User: The surface this nanobody covers is a patch of helices, a loop and a strand on an ABM domain-containing protein from Pseudomonadota.

Target: MFLLLAELNAAPSATREVENILKGLVEVARSESGNLAYAVHRQQESATAFVLYELYRDRAACNEHLASTPVQQALKRFEHLLAAPPRIVFCDTVAAAGVG

Starting nanobody: QVQLVESGGGLVQAGDSLRLACAASGIYFKWYSMGWFRQAPGKEREYIARISYNGRSTYYADSVKGRYTISRDNAKNTAYLQMNSLKPEDTANYYCAAIFGTTESDDEDNYAYWGQGTQVTVSS

Predicted structure:
């Protein structure tokens, strides 16, 4: 499996809008056969920070998601809503429980 | 559809200069760091240069440092590789690649999108 782990930091006035965009991306992921999990979290210690946990069958499935129109549109909107570009870590799964 | 298209390759003589361009479409270019790789016949692909999404950070492999300069024009969705003082050892297919955001990587497996390559041949 292939993990995309992302950290997004909204501008102070944009937190609600960023959250709404991310909720929309969760719905997009529900229709993607290559997505195994998609979770959006708020960091406990930051009012403006989100953590995304996105698990895919493989790297190709992750790249397909990233190239999709909804994601590219979200990235365009994020230019004016985030304090910095998303921080992303890509990982190969070594072992897992509770996922397929 | 994401596309990266390299151009500017060709046949040149040792000591010449050449400028490669990488035109991107289908991505929001401003959020992508750009890398250049090369592959000589019978050799592994070599990571040679990277420029951060905002152009403020660059990296060069020791084999090209001081001779090559990477740059980008976000208004044109294009990255560039200026290659000076070319040597026969620089003969290779040159590939551009894109990686999302602030991710810094020398690992080709982390780059999501790749061009088809442009050939550079340096004769003695």
């Amino acid at each position: 499996m292939f993990l995309l782990l992302a950290e997004l930091n909204a501008a102070p006035s944009a937190t609600r809008e960023v959250e709404n965009i991310l909720k929309g991306l969760v719905e997009v992921a529900r229709s993607e056969s290559g997505n195994l999990a998609y979770a959006v979290h708020r960091q406990q210690e930051s009012a403006t920070a989100f953590v995304l946990y996105e698990l895919y069958r493989d790297r190709a499935a992750c790249n397909e998601h990233l190239a999709s129109t909804p994601v590219q549109q979200a990235l365009k909107r994020f230019e004016h809503l985030l304090a910095a570009p998303p921080r992303i870590v890509f990982c190969d799964t070594v072992a897992a429980a509770g996922v397929g | 559809q994401v596309q990266l298209v390299e151009s500017g390759g060709g046949l040149v003589q040792a000591g010449d200069s050449l400028r490669l361009a990488c035109a991107a479409s289908g991505i929001y270019f401003k959020w992508y760091s750009m890398g250049w790789f090369r592959q000589a016949p019978g050799k592994e692909r070599e990571y040679i240069a990277r420029i951060s999404y905002n152009g403020r950070s660059t990296y060069y492999a020791d084999s090209v440092k001081g001779r090559y300069t990477i740059s980008r024009d976000n208004a044109k969705n294009t990255a560039y590789l200026q290659m000076n003082s070319l040597k026969p050892e620089d003969t290779a297919n040159y590939y551009c690649a894109a990686i999302f955001g602030t991710t810094e990587s020398d690992d080709e497996d982390n780059y999501a999108y790749w061009g088809q390559g442009t050939q550079v041949t340096v004769s003695s």

How do they meet?

Expert: Every structure and binding verdict here comes from computation, with no experiment behind it. Numbering is sequential along each chain, without an antibody scheme. The binder's CDR1 lies against the target helix carrying L75 and E79, CDR2 touches the target loop at P85, and CDR3 reaches the target strand at I88. Each design is built on and compared with the reference, meaning the best so far.

User: What does F100→Y do in CDR3?

Expert: It scores above the start and becomes the reference. Tyrosine keeps phenylalanine's packing against target L75, P86 and I88, also reaches F90, and hydrogen-bonds to the P86 backbone. Binder T102 and Y113 gain bonds to the target backbone too. Adding a polar group while preserving the hydrophobic contacts probably helps.

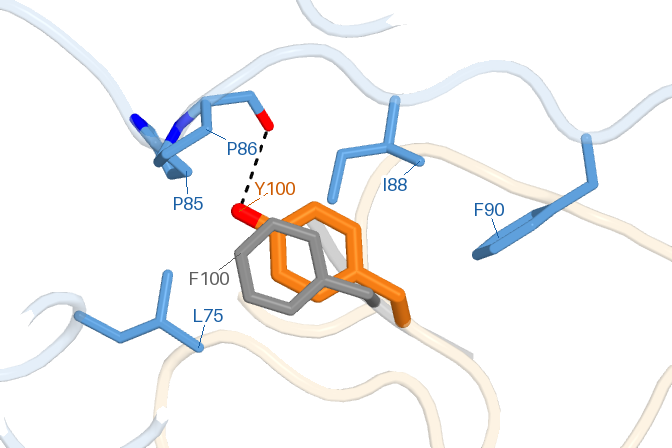
F100→Y, with the old side chain gray, the new one orange, and target L75, P85, P86, I88 and F90 blue. Only one of the repeated predictions is pictured each time, with dashes for its possible hydrogen bonds; a bond that most other predictions lack is treated as absent in the text.

User: And Y28→H with Y100→S?

Expert: This design is far less likely to bind, by the model. In the reference, binder Y28 lies along target L75, K76 and E79, while Y100 bridges helix and strand. The variant has no reliable placement. Lost hydrophobic surface is a plausible cause, though neither replacement is isolated.

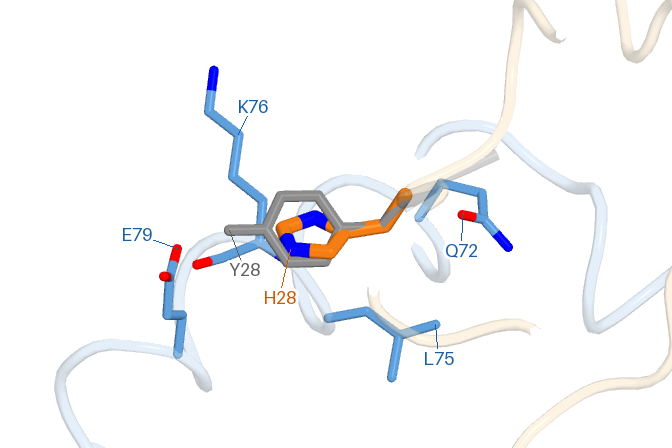
Y28→H laid onto the reference pose, beside target Q72, L75, K76 and E79.

User: What about W31→V and Y113→H?

Expert: The pair is predicted to be severely damaging. Binder W31 spans target L75, F78, E79, P85 and P86, and Y113 bonds to the backbone of target N63 and A67. The new contacts are uncertain. Valine seems too small to cover tryptophan's patch, but the histidine may share the blame.

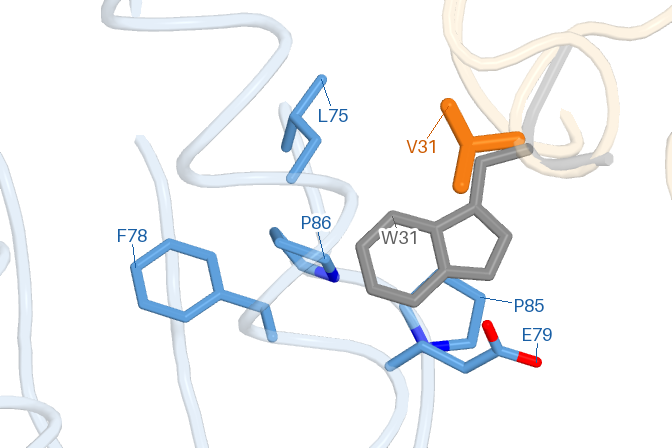
W31→V laid onto the reference pose, among target L75, F78, E79, P85 and P86.

User: How do K30→S and Y100→L fare?

Expert: They score far below the reference, and the model cannot settle on a pose. Serine cannot form binder K30's salt bridge with target E79, and leucine lacks Y100's ring and hydroxyl. Either loss could matter.

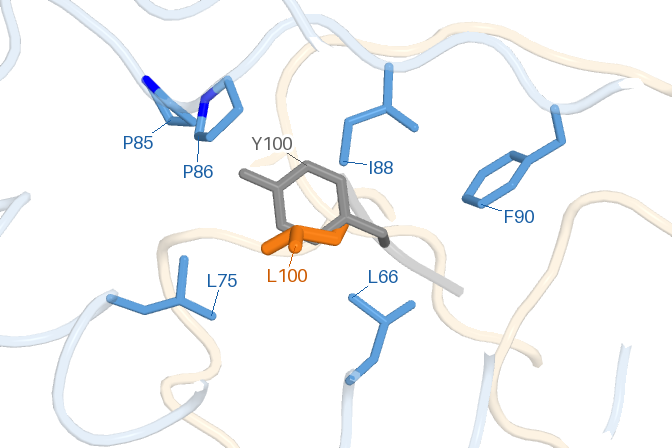
Y100→L beside target L66, L75, P85, P86, I88 and F90.

User: What happens with I27→M and Y28→L in CDR1?

Expert: The design is less likely to bind, by the model. Methionine only grazes target Q72, where isoleucine packs. Leucine keeps target K76 but loses the tyrosine's contacts with Q72, L75 and E79, and binder Y100 loses its backbone bond. A thinner set of hydrogen bonds may explain the decline.

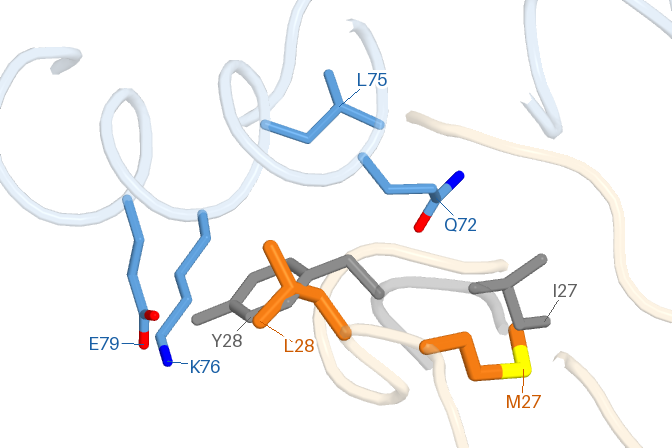
I27→M and Y28→L near target Q72, L75, K76 and E79.

User: And T102→E in CDR3?

Expert: It is predicted to be tolerated, scoring about level, so the reference stays. Threonine bonds to the backbone of target I88. Glutamate pairs its own backbone with those of target P86 and I88 and rests against R87. The pose shifts and CDR1 loses contacts with target Q72, perhaps cancelling the gain.

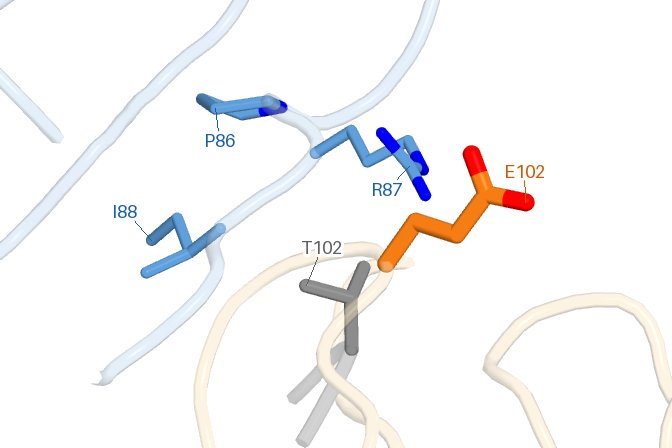
T102→E alongside target P86, R87 and I88.

User: What if Y28→T, T102→E and N110→L come together?

Expert: The combination is predicted to be advantageous, and all three carry forward. Binder E102 again pairs with the target backbone. T28 gives up tyrosine's packing but still hydrogen-bonds to target E79, and L110 trades a bond to target R59 for hydrophobic contact with F90. In the shifted pose, binder K30 loses its salt bridge and Y100 bonds to the backbone of target L75. Since T102→E alone is neutral, the gain seems to need at least one of its companions.

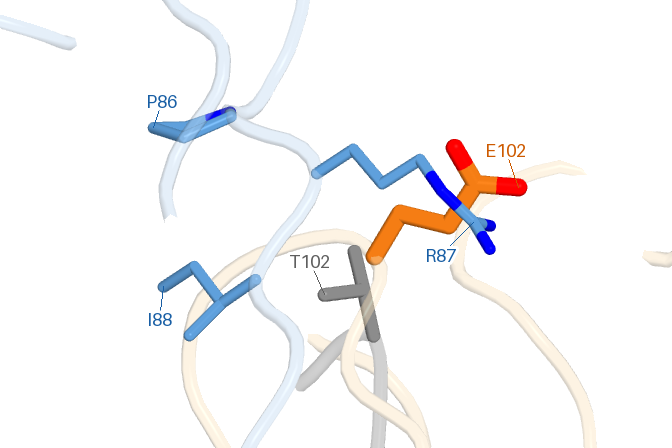
T102→E with target P86, R87 and I88.

User: What does Y53→L do in CDR2?

Expert: It scores below the reference. Both side chains sit against target P85, so the contacts do not explain the difference. Aromatic rings often stack well on proline, which may favor tyrosine.

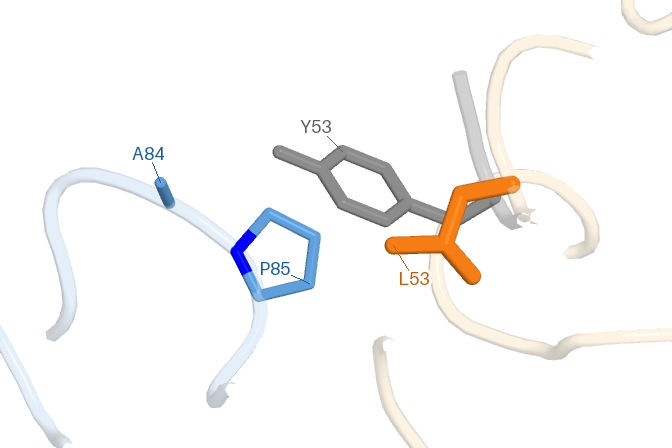
Y53→L next to target A84 and P85.

User: How about E102→P with S105→N?

Expert: By the model, this design is much less likely to bind. Proline touches target P85, P86 and I88, but glutamate's backbone pairing disappears. Binder N105 bonds to target N63, where serine only brushes F90, and in the shifted pose T103 loses its strand packing. Proline has no backbone NH to donate, making broken pairing a likely contributor.

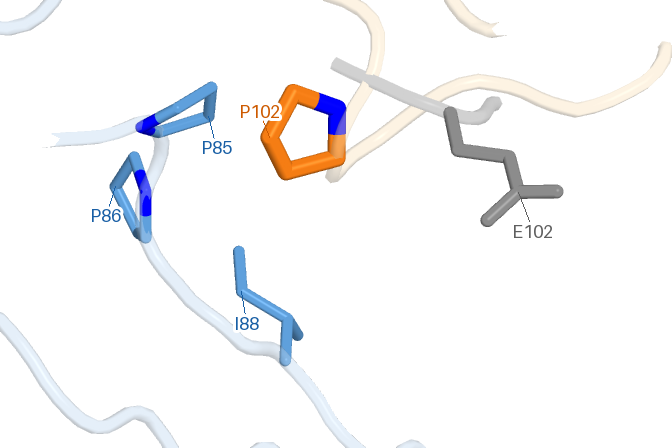
E102→P with the old binder laid onto the new pose, beside target P85, P86 and I88.

User: And Y100→S plus T103→R?

Expert: They score far below the reference, with no dependable pose. Serine removes the ring lying against target L75 and P86, while arginine puts a long, charged chain where threonine meets the hydrophobic target I88 and F90. Both could be poor fits.

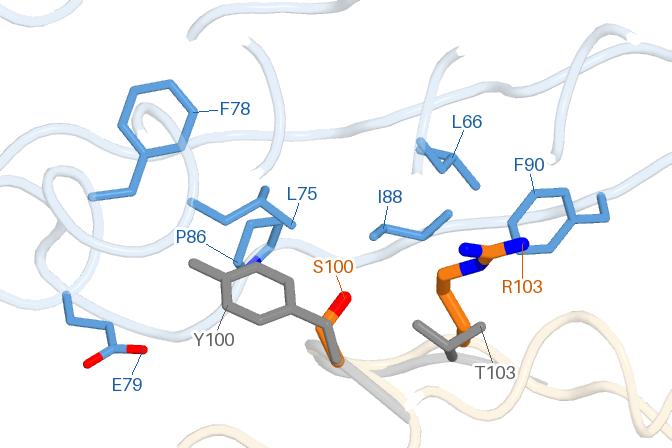
Y100→S and T103→R laid onto the reference pose, with target L66, L75, F78, E79, P86, I88 and F90.

User: What comes of Y32→H, E102→A and T103→F?

Expert: The set is predicted to be highly damaging. Binder H32 gains a bond to target E79, which tyrosine hardly reaches. However, A102 merely touches target I88, without the backbone pairing, and F103 leaves target F90 for L66 and L75 while keeping I88. The pose moves, and binder D107 loses its salt bridge to target R59. The new contacts apparently fail to make up for those lost.

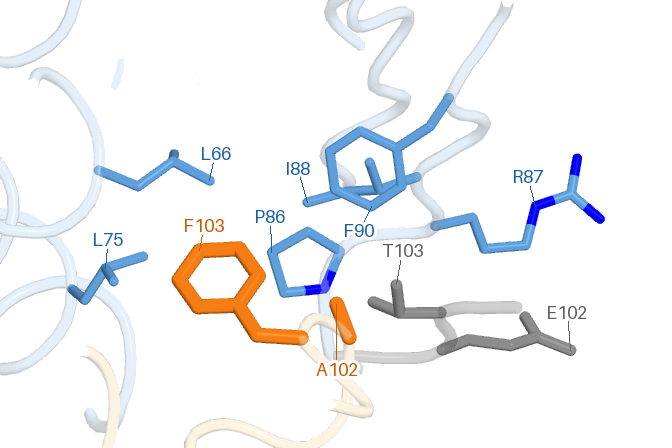
E102→A and T103→F among target L66, L75, P86, R87, I88 and F90.

User: What about T103→M alone?

Expert: It scores far below the reference, and the binder can no longer be placed with confidence. This isolates position 103: compact threonine seems to fit against target I88 and F90 in a way that long, flexible methionine cannot.

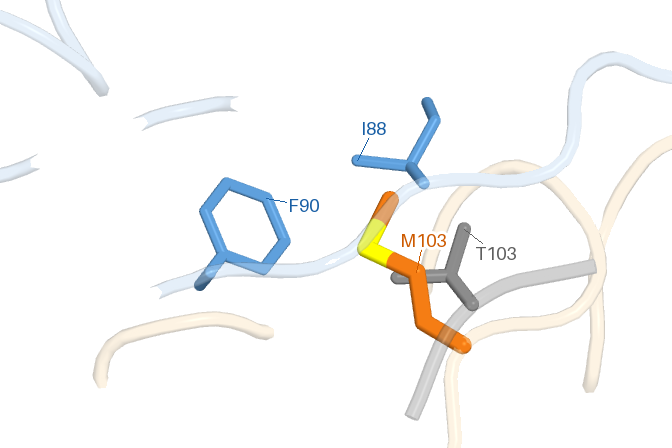
T103→M beside target I88 and F90.

User: And Y53→D with D107→N?

Expert: Binding is far less likely, by the model, and the new arrangement is unresolved. One replacement removes the ring on target P85, and the other removes the charge paired with target R59. Their separate costs are unknown.

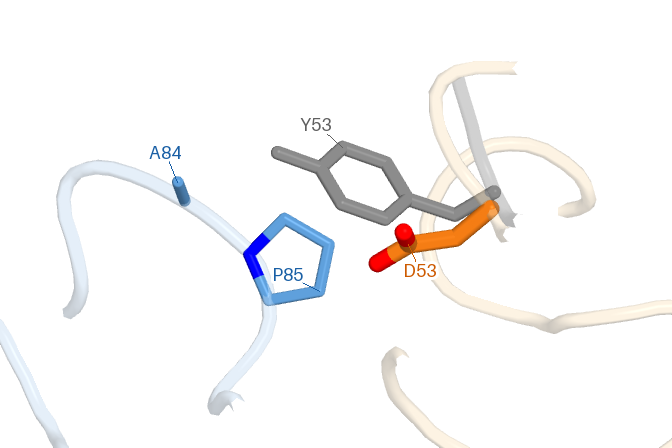
Y53→D laid onto the reference pose, near target A84 and P85.

User: How do W31→L, Y100→M and T103→I fare?

Expert: Together they are predicted to be very damaging, leaving no trustworthy pose. In the reference, binder W31 covers target E79, L82, A84 and P85, Y100 meets target L75 and P86, and T103 lies on the strand. All three newcomers are hydrophobic, which suggests that shape or hydrogen bonding matters as well.

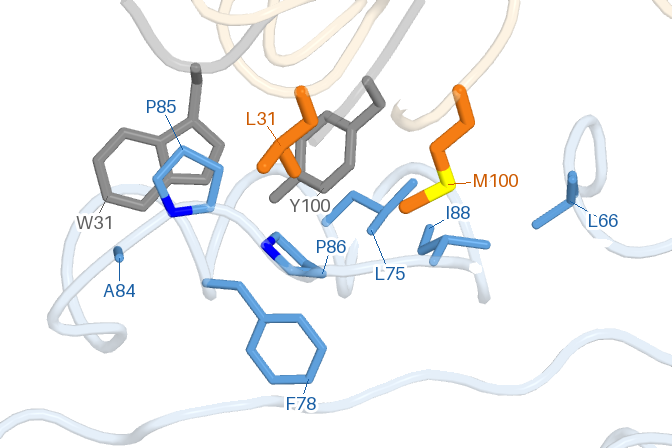
W31→L and Y100→M with target L66, L75, F78, A84, P85, P86 and I88.

User: What about G101→F and D109→F in CDR3?

Expert: This design is more likely to bind, by the model, and becomes the reference. Both old residues make only glancing contact. Binder F101 now presses against target L75, P86 and I88, and F109 against target N63, while W31 gains a bond to the backbone of target E79. Covering underused surface probably helps, though the credit cannot be divided.

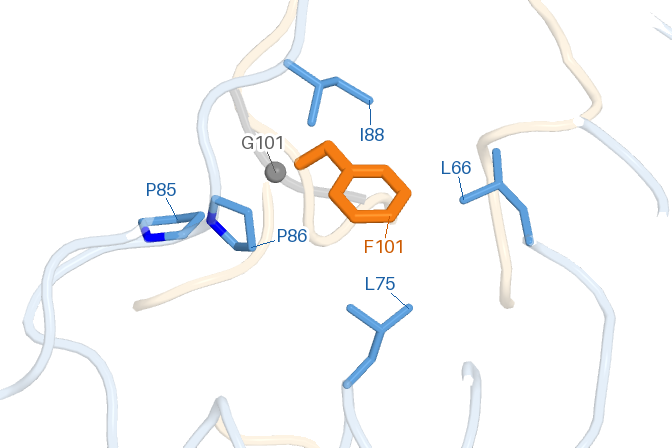
G101→F among target L66, L75, P85, P86 and I88.

User: And S33→A with Y100→P?

Expert: The pair scores above the reference, and both are kept. Binder position 33 has no steady target contact either way. Proline gives up tyrosine's broad packing and its bonds to the backbone of target F78 and E79, only skimming L75, P85 and P86. Binder T28 also lets go of target E79, but W31 gains target F78 and L82, and F101 gains target F90. The contacts do not fully explain the result. With F101 on the hydrophobic patch, a ring at 100 may be dispensable, and proline may stiffen CDR3.

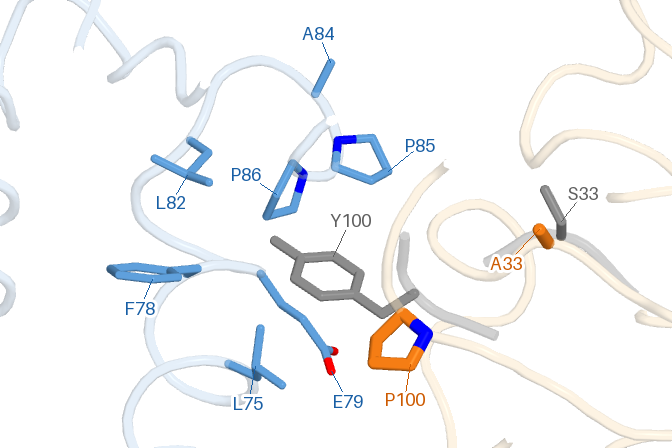
Y100→P and S33→A with target L75, F78, E79, L82, A84, P85 and P86.

User: Which design is best overall?

Expert: That one, which scores far above the start and has a confidently predicted interface. It carries Y28→T, S33→A, F100→P, G101→F, T102→E, D109→F and N110→L.

Final nanobody: QVQLVESGGGLVQAGDSLRLACAASGITFKWYAMGWFRQAPGKEREYIARISYNGRSTYYADSVKGRYTISRDNAKNTAYLQMNSLKPEDTANYYCAAIPFETESDDEFLYAYWGQGTQVTVSS

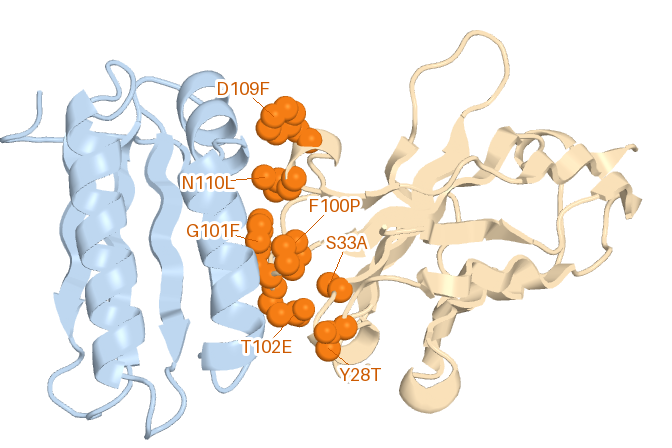
The final complex, with the target pale blue, the binder pale orange, and side chains that differ from the start as orange spheres.

User: So what does this target want from a binder?

Expert: The predictions favor aromatic cover for its helix and loop: tryptophan at binder 31 across target F78, E79 and L82 to P85, tyrosine at 32 bonding to target E79, and tyrosine at 53 on target P85.

Along the strand, they favor a CDR3 ring on target P86, I88 and F90, supplied here by F101, with L110 also on F90. Binder 102 should keep its backbone free to pair, as glutamate does, and 103 should stay compact, as threonine is. On the neighboring helix, binder D107 offers a negative charge to target R59, and F109 covers target N63 and A67.

The predictions most directly disfavor leucine at binder 53 and methionine at 103. Combined replacements also argue against shrinking W31, neutralizing D107, placing proline at 102 or other bulky residues at 103, and removing the ring at 100 while 101 is still glycine.